User: The target is the RNA polymerase II subunit B1 CTD phosphatase RPAP2 homolog from Cyclorrhapha, possibly just one domain of it: MTTEKGEQLRQQLIAAVVKKRAAIARAHEIVIRLMEPGIPEPEFLSLLWGIDPSNYSDIVDERDINKLCGYPLCSNILENVPKQKYSISASKNKVYDLTERKKFCCGYCFKASEYIKAQVPVSPLWLRDREVRPKFQLLPRDTT

The starting binder is an antibody Fv: VH: EVTLKESGPALVKPTQTLTLTCTFSGFSLSSSLMGAGWIRQPPGKALEWLANILWRDRKSYNPSLKNRLTISKDTSKNQVVLTMTNMDPVDTATYYCARLEGGAFAVWGQGTMVTVSS VL: DIQMTQSPSSLSASVGDRVTITCLASEDVYAALAWYQQKPGKAPKLLIYAASILQSGVPSRFSGSGSGTDYTLTISSLQPEDFATYYCQQYFFSPWTFGGGTKVEIK

Here is the predicted structure of the unmutated complex.
Amino acid sequence: MTTEKGEQLRQQLIAAVVKKRAAIARAHEIVIRLMEPGIPEPEFLSLLWGIDPSNYSDIVDERDINKLCGYPLCSNILENVPKQKYSISASKNKVYDLTERKKFCCGYCFKASEYIKAQVPVSPLWLRDREVRPKFQLLPRDTT
Amino acid sequence: EVTLKESGPALVKPTQTLTLTCTFSGFSLSSSLMGAGWIRQPPGKALEWLANILWRDRKSYNPSLKNRLTISKDTSKNQVVLTMTNMDPVDTATYYCARLEGGAFAVWGQGTMVTVSS
Amino acid sequence: DIQMTQSPSSLSASVGDRVTITCLASEDVYAALAWYQQKPGKAPKLLIYAASILQSGVPSRFSGSGSGTDYTLTISSLQPEDFATYYCQQYFFSPWTFGGGTKVEIK
Repeated sequence: MTTEKGEQLRQQLIAAVVKKRAAIARAHEIVIRLMEPGIPEPEFLSLLWGIDPSNYSDIVDERDINKLCGYPLCSNILENVPKQKYSISASKNKVYDLTERKKFCCGYCFKASEYIKAQVPVSPLWLRDREVRPKFQLLPRDTT
Repeated sequence: EVTLKESGPALVKPTQTLTLTCTFSGFSLSSSLMGAGWIRQPPGKALEWLANILWRDRKSYNPSLKNRLTISKDTSKNQVVLTMTNMDPVDTATYYCARLEGGAFAVWGQGTMVTVSS
Repeated sequence: DIQMTQSPSSLSASVGDRVTITCLASEDVYAALAWYQQKPGKAPKLLIYAASILQSGVPSRFSGSGSGTDYTLTISSLQPEDFATYYCQQYFFSPWTFGGGTKVEIK
């Protein structure tokens, strides 16, 4: 490799490291923002593009630590939620894991959170500038 | 109706510490999920963010002010307090407190003018 | 730090005019963007938050739009009380930063 090509490769590597660090730092700021209550819907939908599913799980966990409903669009305080880790259905002969459900104030918020999390891209954060942004959809609220 | 009022000295000498108090009326700091912040504006210039305090006492500061700032909340007096050390004539400005709602500064105080000179 | 560039820095307009003010962020602010109106000697007043949500009590002639780095405040039919200085502000990345302001004057 010529000295000129070696220098260009080194500069490209440095730029890639800087880009990756910036994307990770941005994702951390998004987690911090979504830990707070009172997030408007347009901000929430915009912020999802800057995180991955692991970051989303961190948001839910951090909200649980602070006794907030895990669904970022919900500001309810967690009270009177199931304490047990598992639920057993004798009629279906199954064990249900309640670990994630207990992080939410109600069944709707749990379902809405899982629905939006499934849409969060798994691709590396620092490579998304070349990807098409998905149209994130919120779970419809059913009043009946 | 929620209102905010800034109070503090109108004149401060260079190197002194400025303490500003924001008093909330029609609203309780202890029972709200809302936060508060401080913003300043030098005469004829743009707004500059100084500090926030959120409902869980999470604090953030403008790093350009090099740890000169301290924000705190006194829920018993329904007040938010800003302390700024080592005042300089360039810090002459109108200082505003404001309440955070949905991430933006939704309600502002009238502002208090602080002049820094000998 | 995220720099917020407003344009124009000033403009002259007549009552009834459509006014457009732009705000360019140095990087994506994820719709965490507010618009404020400030009249001389007064505190700023929130007009728009989350890029497009109209604050309660603000007239419907004000609207906000944009995403990513490019944001716009529009006044559809300028009224006498709208002559003021307008600021954009990002509240996503610390430090939170304001634009330099746009002064809207009587033509």

How does it sit on the target?

Reply: Every structure and effect here is computed rather than measured, with outcomes drawn from comparing predicted interfaces. Numbering is sequential along each chain; H: and L: mark the binder's heavy and light chains, and target residues have no prefix.

The light chain covers a mostly helical surface. L:Tyr30, L:Phe92 and L:Phe93 lie across a patch including Arg26, Glu29 and Leu47, while L:Glu27 pairs with Arg26 and L:Tyr91 hydrogen-bonds to Glu43. The heavy chain mainly meets loops, with H:Trp55 against Pro37 and Leu68, and H:Arg58 forming a salt bridge to Glu36.

User: L:Tyr30→Gln replaces a ring that touches Arg26, Ser46, Leu47 and Gly50. Is predicted binding stronger or weaker?

Reply: Much weaker. The variant has no reliable placement on the target. Glutamine probably cannot replace the broad surface that tyrosine lays against the helices. The start remains the working design.

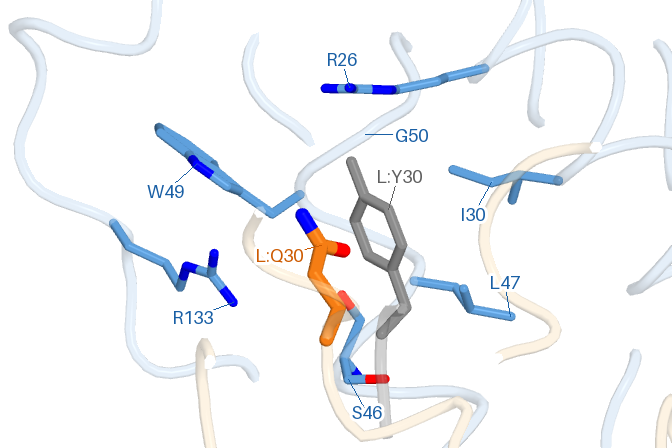
L:Tyr30→Gln near Arg26, Ser46, Leu47 and Gly50, with the old side chain gray, the new one orange and target residues blue. These views use one predicted model apiece and draw its polar contacts as dashes; a bond that most other predictions lack is treated as absent in the text.

User: H:Trp55 rests on Pro37 and Leu68, and H:Gly103 grazes Arg33. True or false: H:Trp55→Leu + H:Gly103→Phe strengthens predicted binding.

Reply: False; modelled binding gets weaker, and the pair is dropped. The pose is too uncertain to read contacts from. Losing tryptophan's wide ring may hurt, but either edit could be responsible.

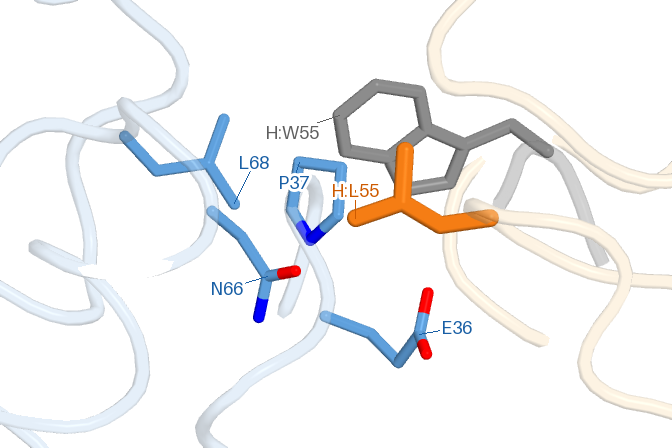
H:Trp55→Leu beside Glu36, Pro37, Asn66 and Leu68.

User: L:Ala32 sits against Glu43. With L:Ala32→Ser, is the binder expected to become less sticky?

Reply: No, it is predicted to become stickier. Serine keeps the contact and adds a hydrogen bond to Glu43, so a small hydroxyl seems well suited to this carboxylate. L:Ile53 also gains Pro40, while L:Tyr30 loses Arg26. The edit enters the working design.

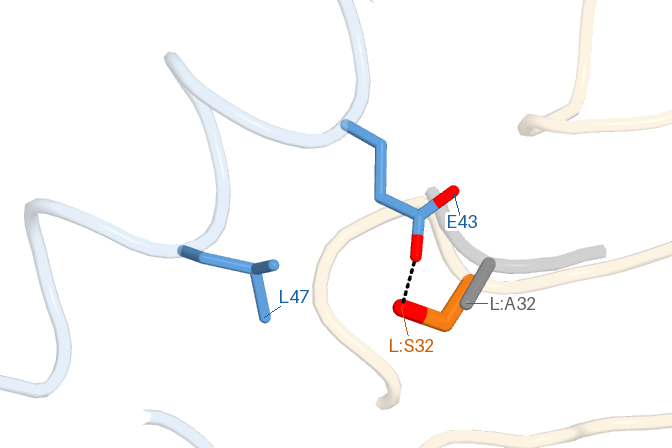
L:Ala32→Ser with Glu43 and Leu47.

User: H:Ser32 has no steady contact, while H:Leu33 now touches Pro37 and Ile77. Pick the word for predicted binding with H:Ser32→Ile + H:Leu33→Gly: stronger or weaker?

Reply: Stronger. H:Ile32 settles against Ile77, and H:Gly33 only brushes Pro37. Moving the hydrophobic side chain one position along may fit these nonpolar loop residues better, though neither edit can be credited alone. Both carry forward.

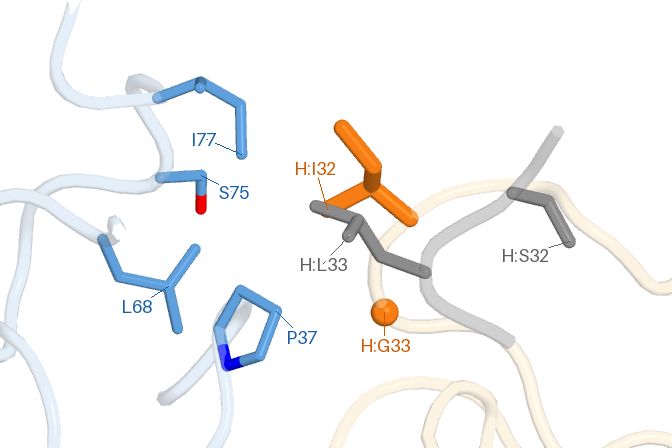
H:Ser32→Ile + H:Leu33→Gly near Pro37, Leu68, Ser75 and Ile77.

User: H:Trp55 now hydrogen-bonds to Glu36 as well as covering Pro37 and Leu68. True or false: H:Trp55→Tyr strengthens modelled binding.

Reply: False; predicted binding weakens. Tyrosine just skims Glu36, without the hydrogen bond or the nonpolar contacts. The larger indole ring appears able to do both jobs at once, and tryptophan stays.

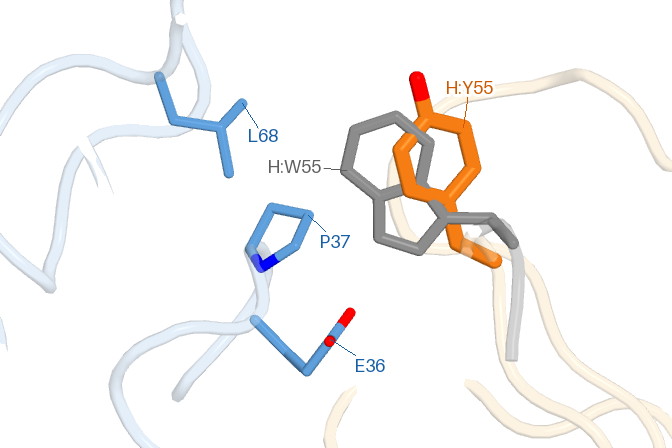
H:Trp55→Tyr with Glu36, Pro37 and Leu68.

User: H:Gly102 makes a backbone hydrogen bond to Arg33, and L:Ala50 lies against Pro40 and Glu43. Does H:Gly102→Ser + L:Ala50→Leu make the binder less sticky in the predictions?

Reply: Yes, its predicted grip is far weaker, and no dependable pose emerges. Leucine may crowd a snug site, or serine may disturb a loop shape that glycine allows. The two effects cannot be separated, and neither edit is kept.

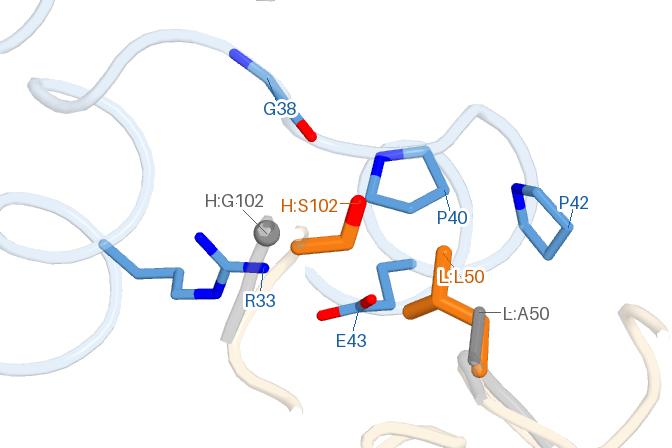
H:Gly102→Ser + L:Ala50→Leu laid onto the earlier design's pose, near Arg33, Pro40, Pro42 and Glu43.

User: H:Gly103→Arg changes a residue that hardly reaches Arg33. Is computed binding stronger or weaker?

Reply: Much stronger. H:Arg103 lies against Arg33 and forms a salt bridge with Glu36. That brings two positive charges close, but the added surface and the neighboring acid apparently outweigh the repulsion. H:Trp55 loses its hydrogen bond to Glu36, and H:Leu54 draws back from that residue. The working design takes the arginine.

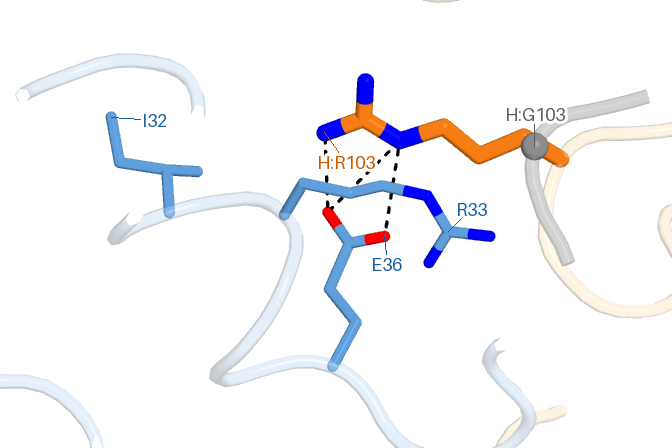
H:Gly103→Arg beside Ile32, Arg33 and Glu36.

User: L:Ala31 lightly touches Pro42, Glu43 and Ser46, while L:Phe92 presses on Glu29, Ile30 and Leu47. With L:Ala31→Lys + L:Phe92→Tyr, is the binder predicted to be less sticky?

Reply: Yes, far less sticky in the prediction, with no trustworthy pose. Lysine may be too long for its space, or tyrosine may push a hydroxyl into nonpolar surroundings. Either could explain it, and both edits are left behind.

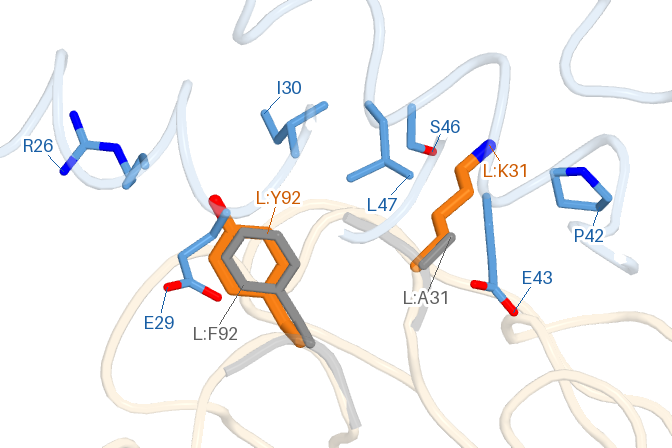
L:Ala31→Lys + L:Phe92→Tyr laid onto the earlier design's pose, near Glu29, Ile30, Glu43, Ser46 and Leu47.

User: H:Leu54 now only grazes Glu36, while H:Arg103 engages Arg33 and Glu36. True or false: H:Leu54→Arg + H:Arg103→Gly strengthens predicted binding.

Reply: False; computed binding gets much weaker. H:Arg54 makes only slight contact with Glu36, and H:Gly103 gives up the salt bridge and most of the Arg33 contact. Given the earlier single edit at H:103, that reversal probably explains the loss, and an arginine at H:54 does not make up for it. The working design stands.

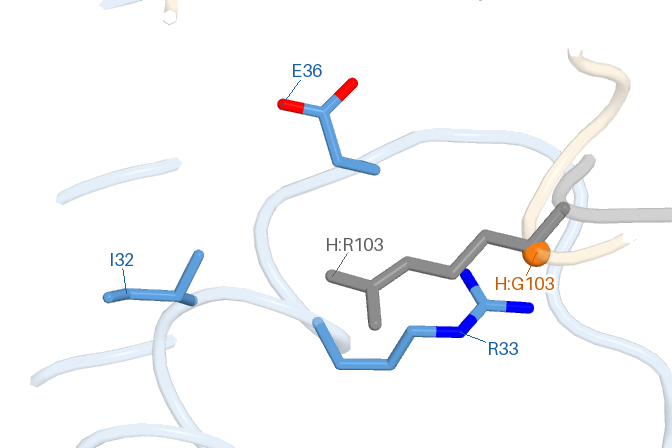
H:Arg103→Gly with Ile32, Arg33 and Glu36.

User: L:Phe92→Leu removes the ring that meets Glu29, Ile30 and Leu47. Is the binder expected to become less sticky?

Reply: No, it is modelled as stickier. Leucine keeps Leu47 and reaches Arg33. L:Glu27 regains its salt bridge with Arg26, while L:Tyr30 trades Arg26 for Trp49 and Gly50. A smaller hydrophobic side chain may let its neighbors settle more closely. This edit is kept.

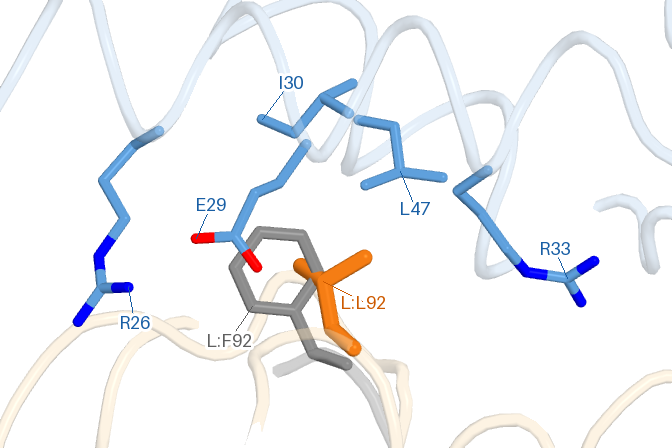
L:Phe92→Leu among Arg26, Glu29, Ile30, Arg33 and Leu47.

User: H:Arg103→Phe replaces the side chain that pairs with Glu36 and lies close to the positive Arg33. Stronger or weaker predicted binding?

Reply: Weaker. Phenylalanine touches both residues but cannot form a salt bridge. Hydrogen bonds return from H:Trp55 to Glu36 and from the H:Gly102 backbone to Arg33, while L:Ala50 loses Pro42 and Glu43. Bulk alone seems a poor substitute for the charge pairing, so arginine stays.

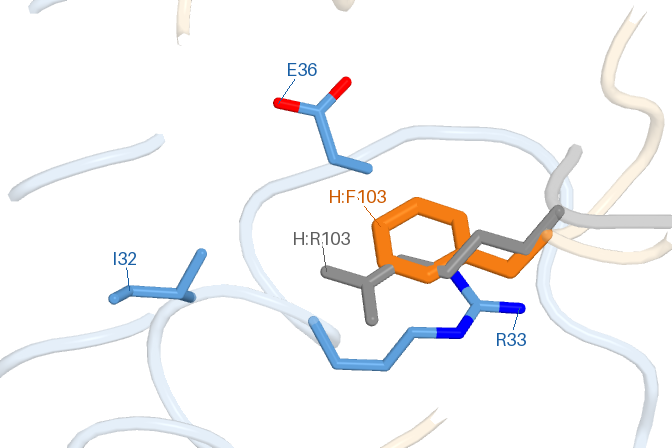
H:Arg103→Phe near Ile32, Arg33 and Glu36.

User: H:Gly33 makes glancing contact with Pro37. True or false: H:Gly33→Ser strengthens modelled binding.

Reply: False; predicted binding is essentially unchanged. Serine finds no steady partner, which may be why its hydroxyl adds nothing. H:Trp55 gains contact with Glu36 as H:Ile32 loses Pro37. The working design keeps glycine.

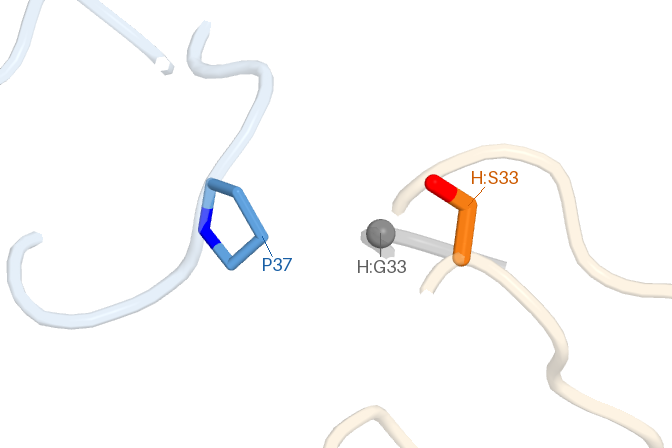
H:Gly33→Ser beside Pro37.

User: H:Arg58 has a salt bridge to Glu36. With H:Arg58→Lys, does the binder become less sticky in the predictions?

Reply: No, it is predicted to be about equally sticky. Lysine loses the bridge and merely brushes the target's Ile32. Perhaps H:Arg103 already gives Glu36 the partner it needs. The edit is not adopted.

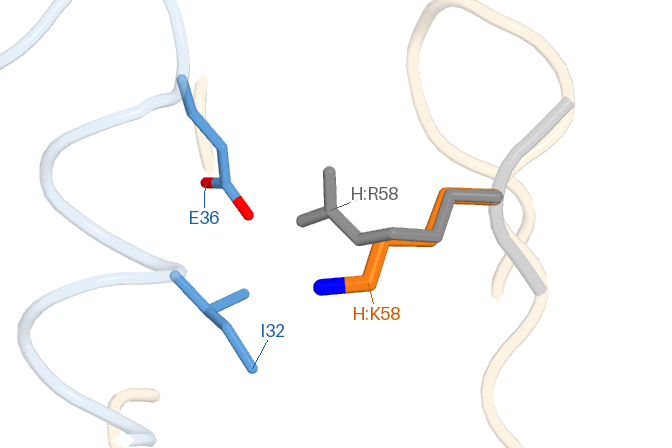
H:Arg58→Lys with the target's Ile32 and Glu36.

User: H:Ile32 rests on Pro37 and Ile77. Pick the word for predicted binding with H:Ile32→Phe: stronger or weaker?

Reply: Neither; about equal. Phenylalanine holds both contacts and adds Leu68, without a clear benefit. This patch seems to accept either hydrophobic side chain, and isoleucine remains.

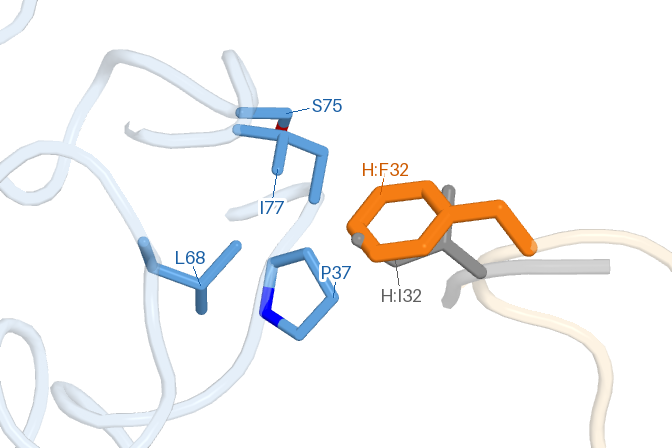
H:Ile32→Phe near Pro37, Leu68, Ser75 and Ile77.

User: H:Arg58→Asn removes one of the charges paired with Glu36. True or false: it strengthens computed binding.

Reply: False; predicted binding stays about the same. Asparagine makes no lasting contact with the target. Together with the lysine variant, this suggests that the H:58 salt bridge is dispensable here. The working design is unchanged.

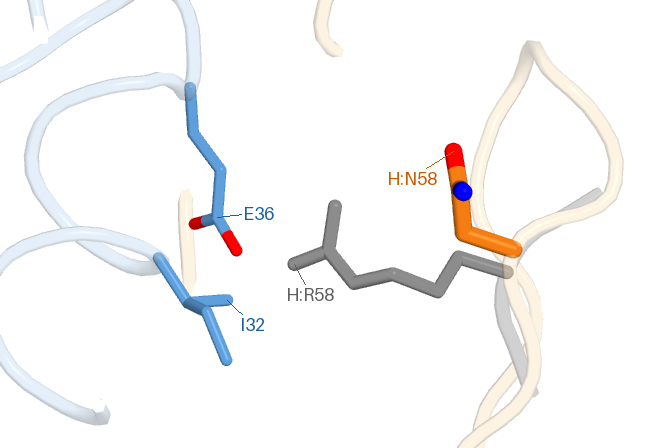
H:Arg58→Asn with the target's Ile32 and Glu36.

User: Which design comes out best overall, and what does this target want from a binder?

Reply: The best carries H:Ser32→Ile + H:Leu33→Gly + H:Gly103→Arg + L:Ala32→Ser + L:Phe92→Leu. It is predicted to bind far better than the start, with a confidently modelled interface.

Its sequence is: VH: EVTLKESGPALVKPTQTLTLTCTFSGFSLSSIGMGAGWIRQPPGKALEWLANILWRDRKSYNPSLKNRLTISKDTSKNQVVLTMTNMDPVDTATYYCARLEGRAFAVWGQGTMVTVSS VL: DIQMTQSPSSLSASVGDRVTITCLASEDVYASLAWYQQKPGKAPKLLIYAASILQSGVPSRFSGSGSGTDYTLTISSLQPEDFATYYCQQYLFSPWTFGGGTKVEIK

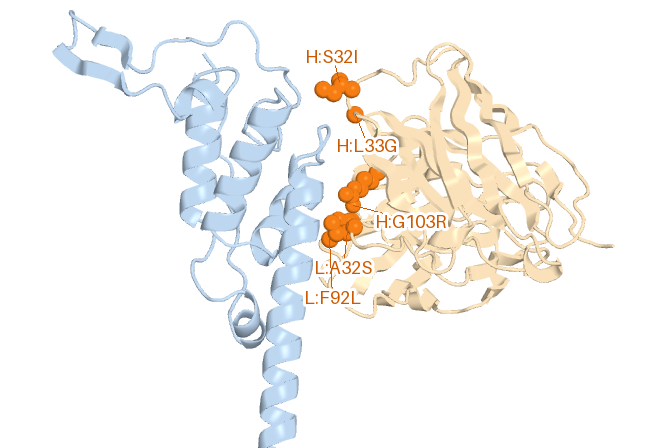
The whole final complex, with the target pale blue, the binder pale orange and side chains that differ from the start as orange spheres.

On the target's helices, the predictions favor a broad ring at L:Tyr30, a compact hydrophobic side chain at L:Leu92 against Arg33 and Leu47, and a small hydroxyl at L:Ser32 near Glu43, which L:Tyr91 hydrogen-bonds. On the loops, they favor a long, positive H:Arg103 reaching Glu36, the large ring of H:Trp55 over Pro37 and Leu68, and isoleucine or phenylalanine at H:32 against Ile77, with a small neighbor at H:33. H:58 is tolerant, accepting arginine, lysine or asparagine.

The predictions argue against glutamine at L:30, a smaller ring at H:55, and glycine or phenylalanine at H:103. They also suggest caution about enlarging H:Gly102, L:Ala31 or L:Ala50, or placing tyrosine at L:92, although that evidence comes only from paired edits.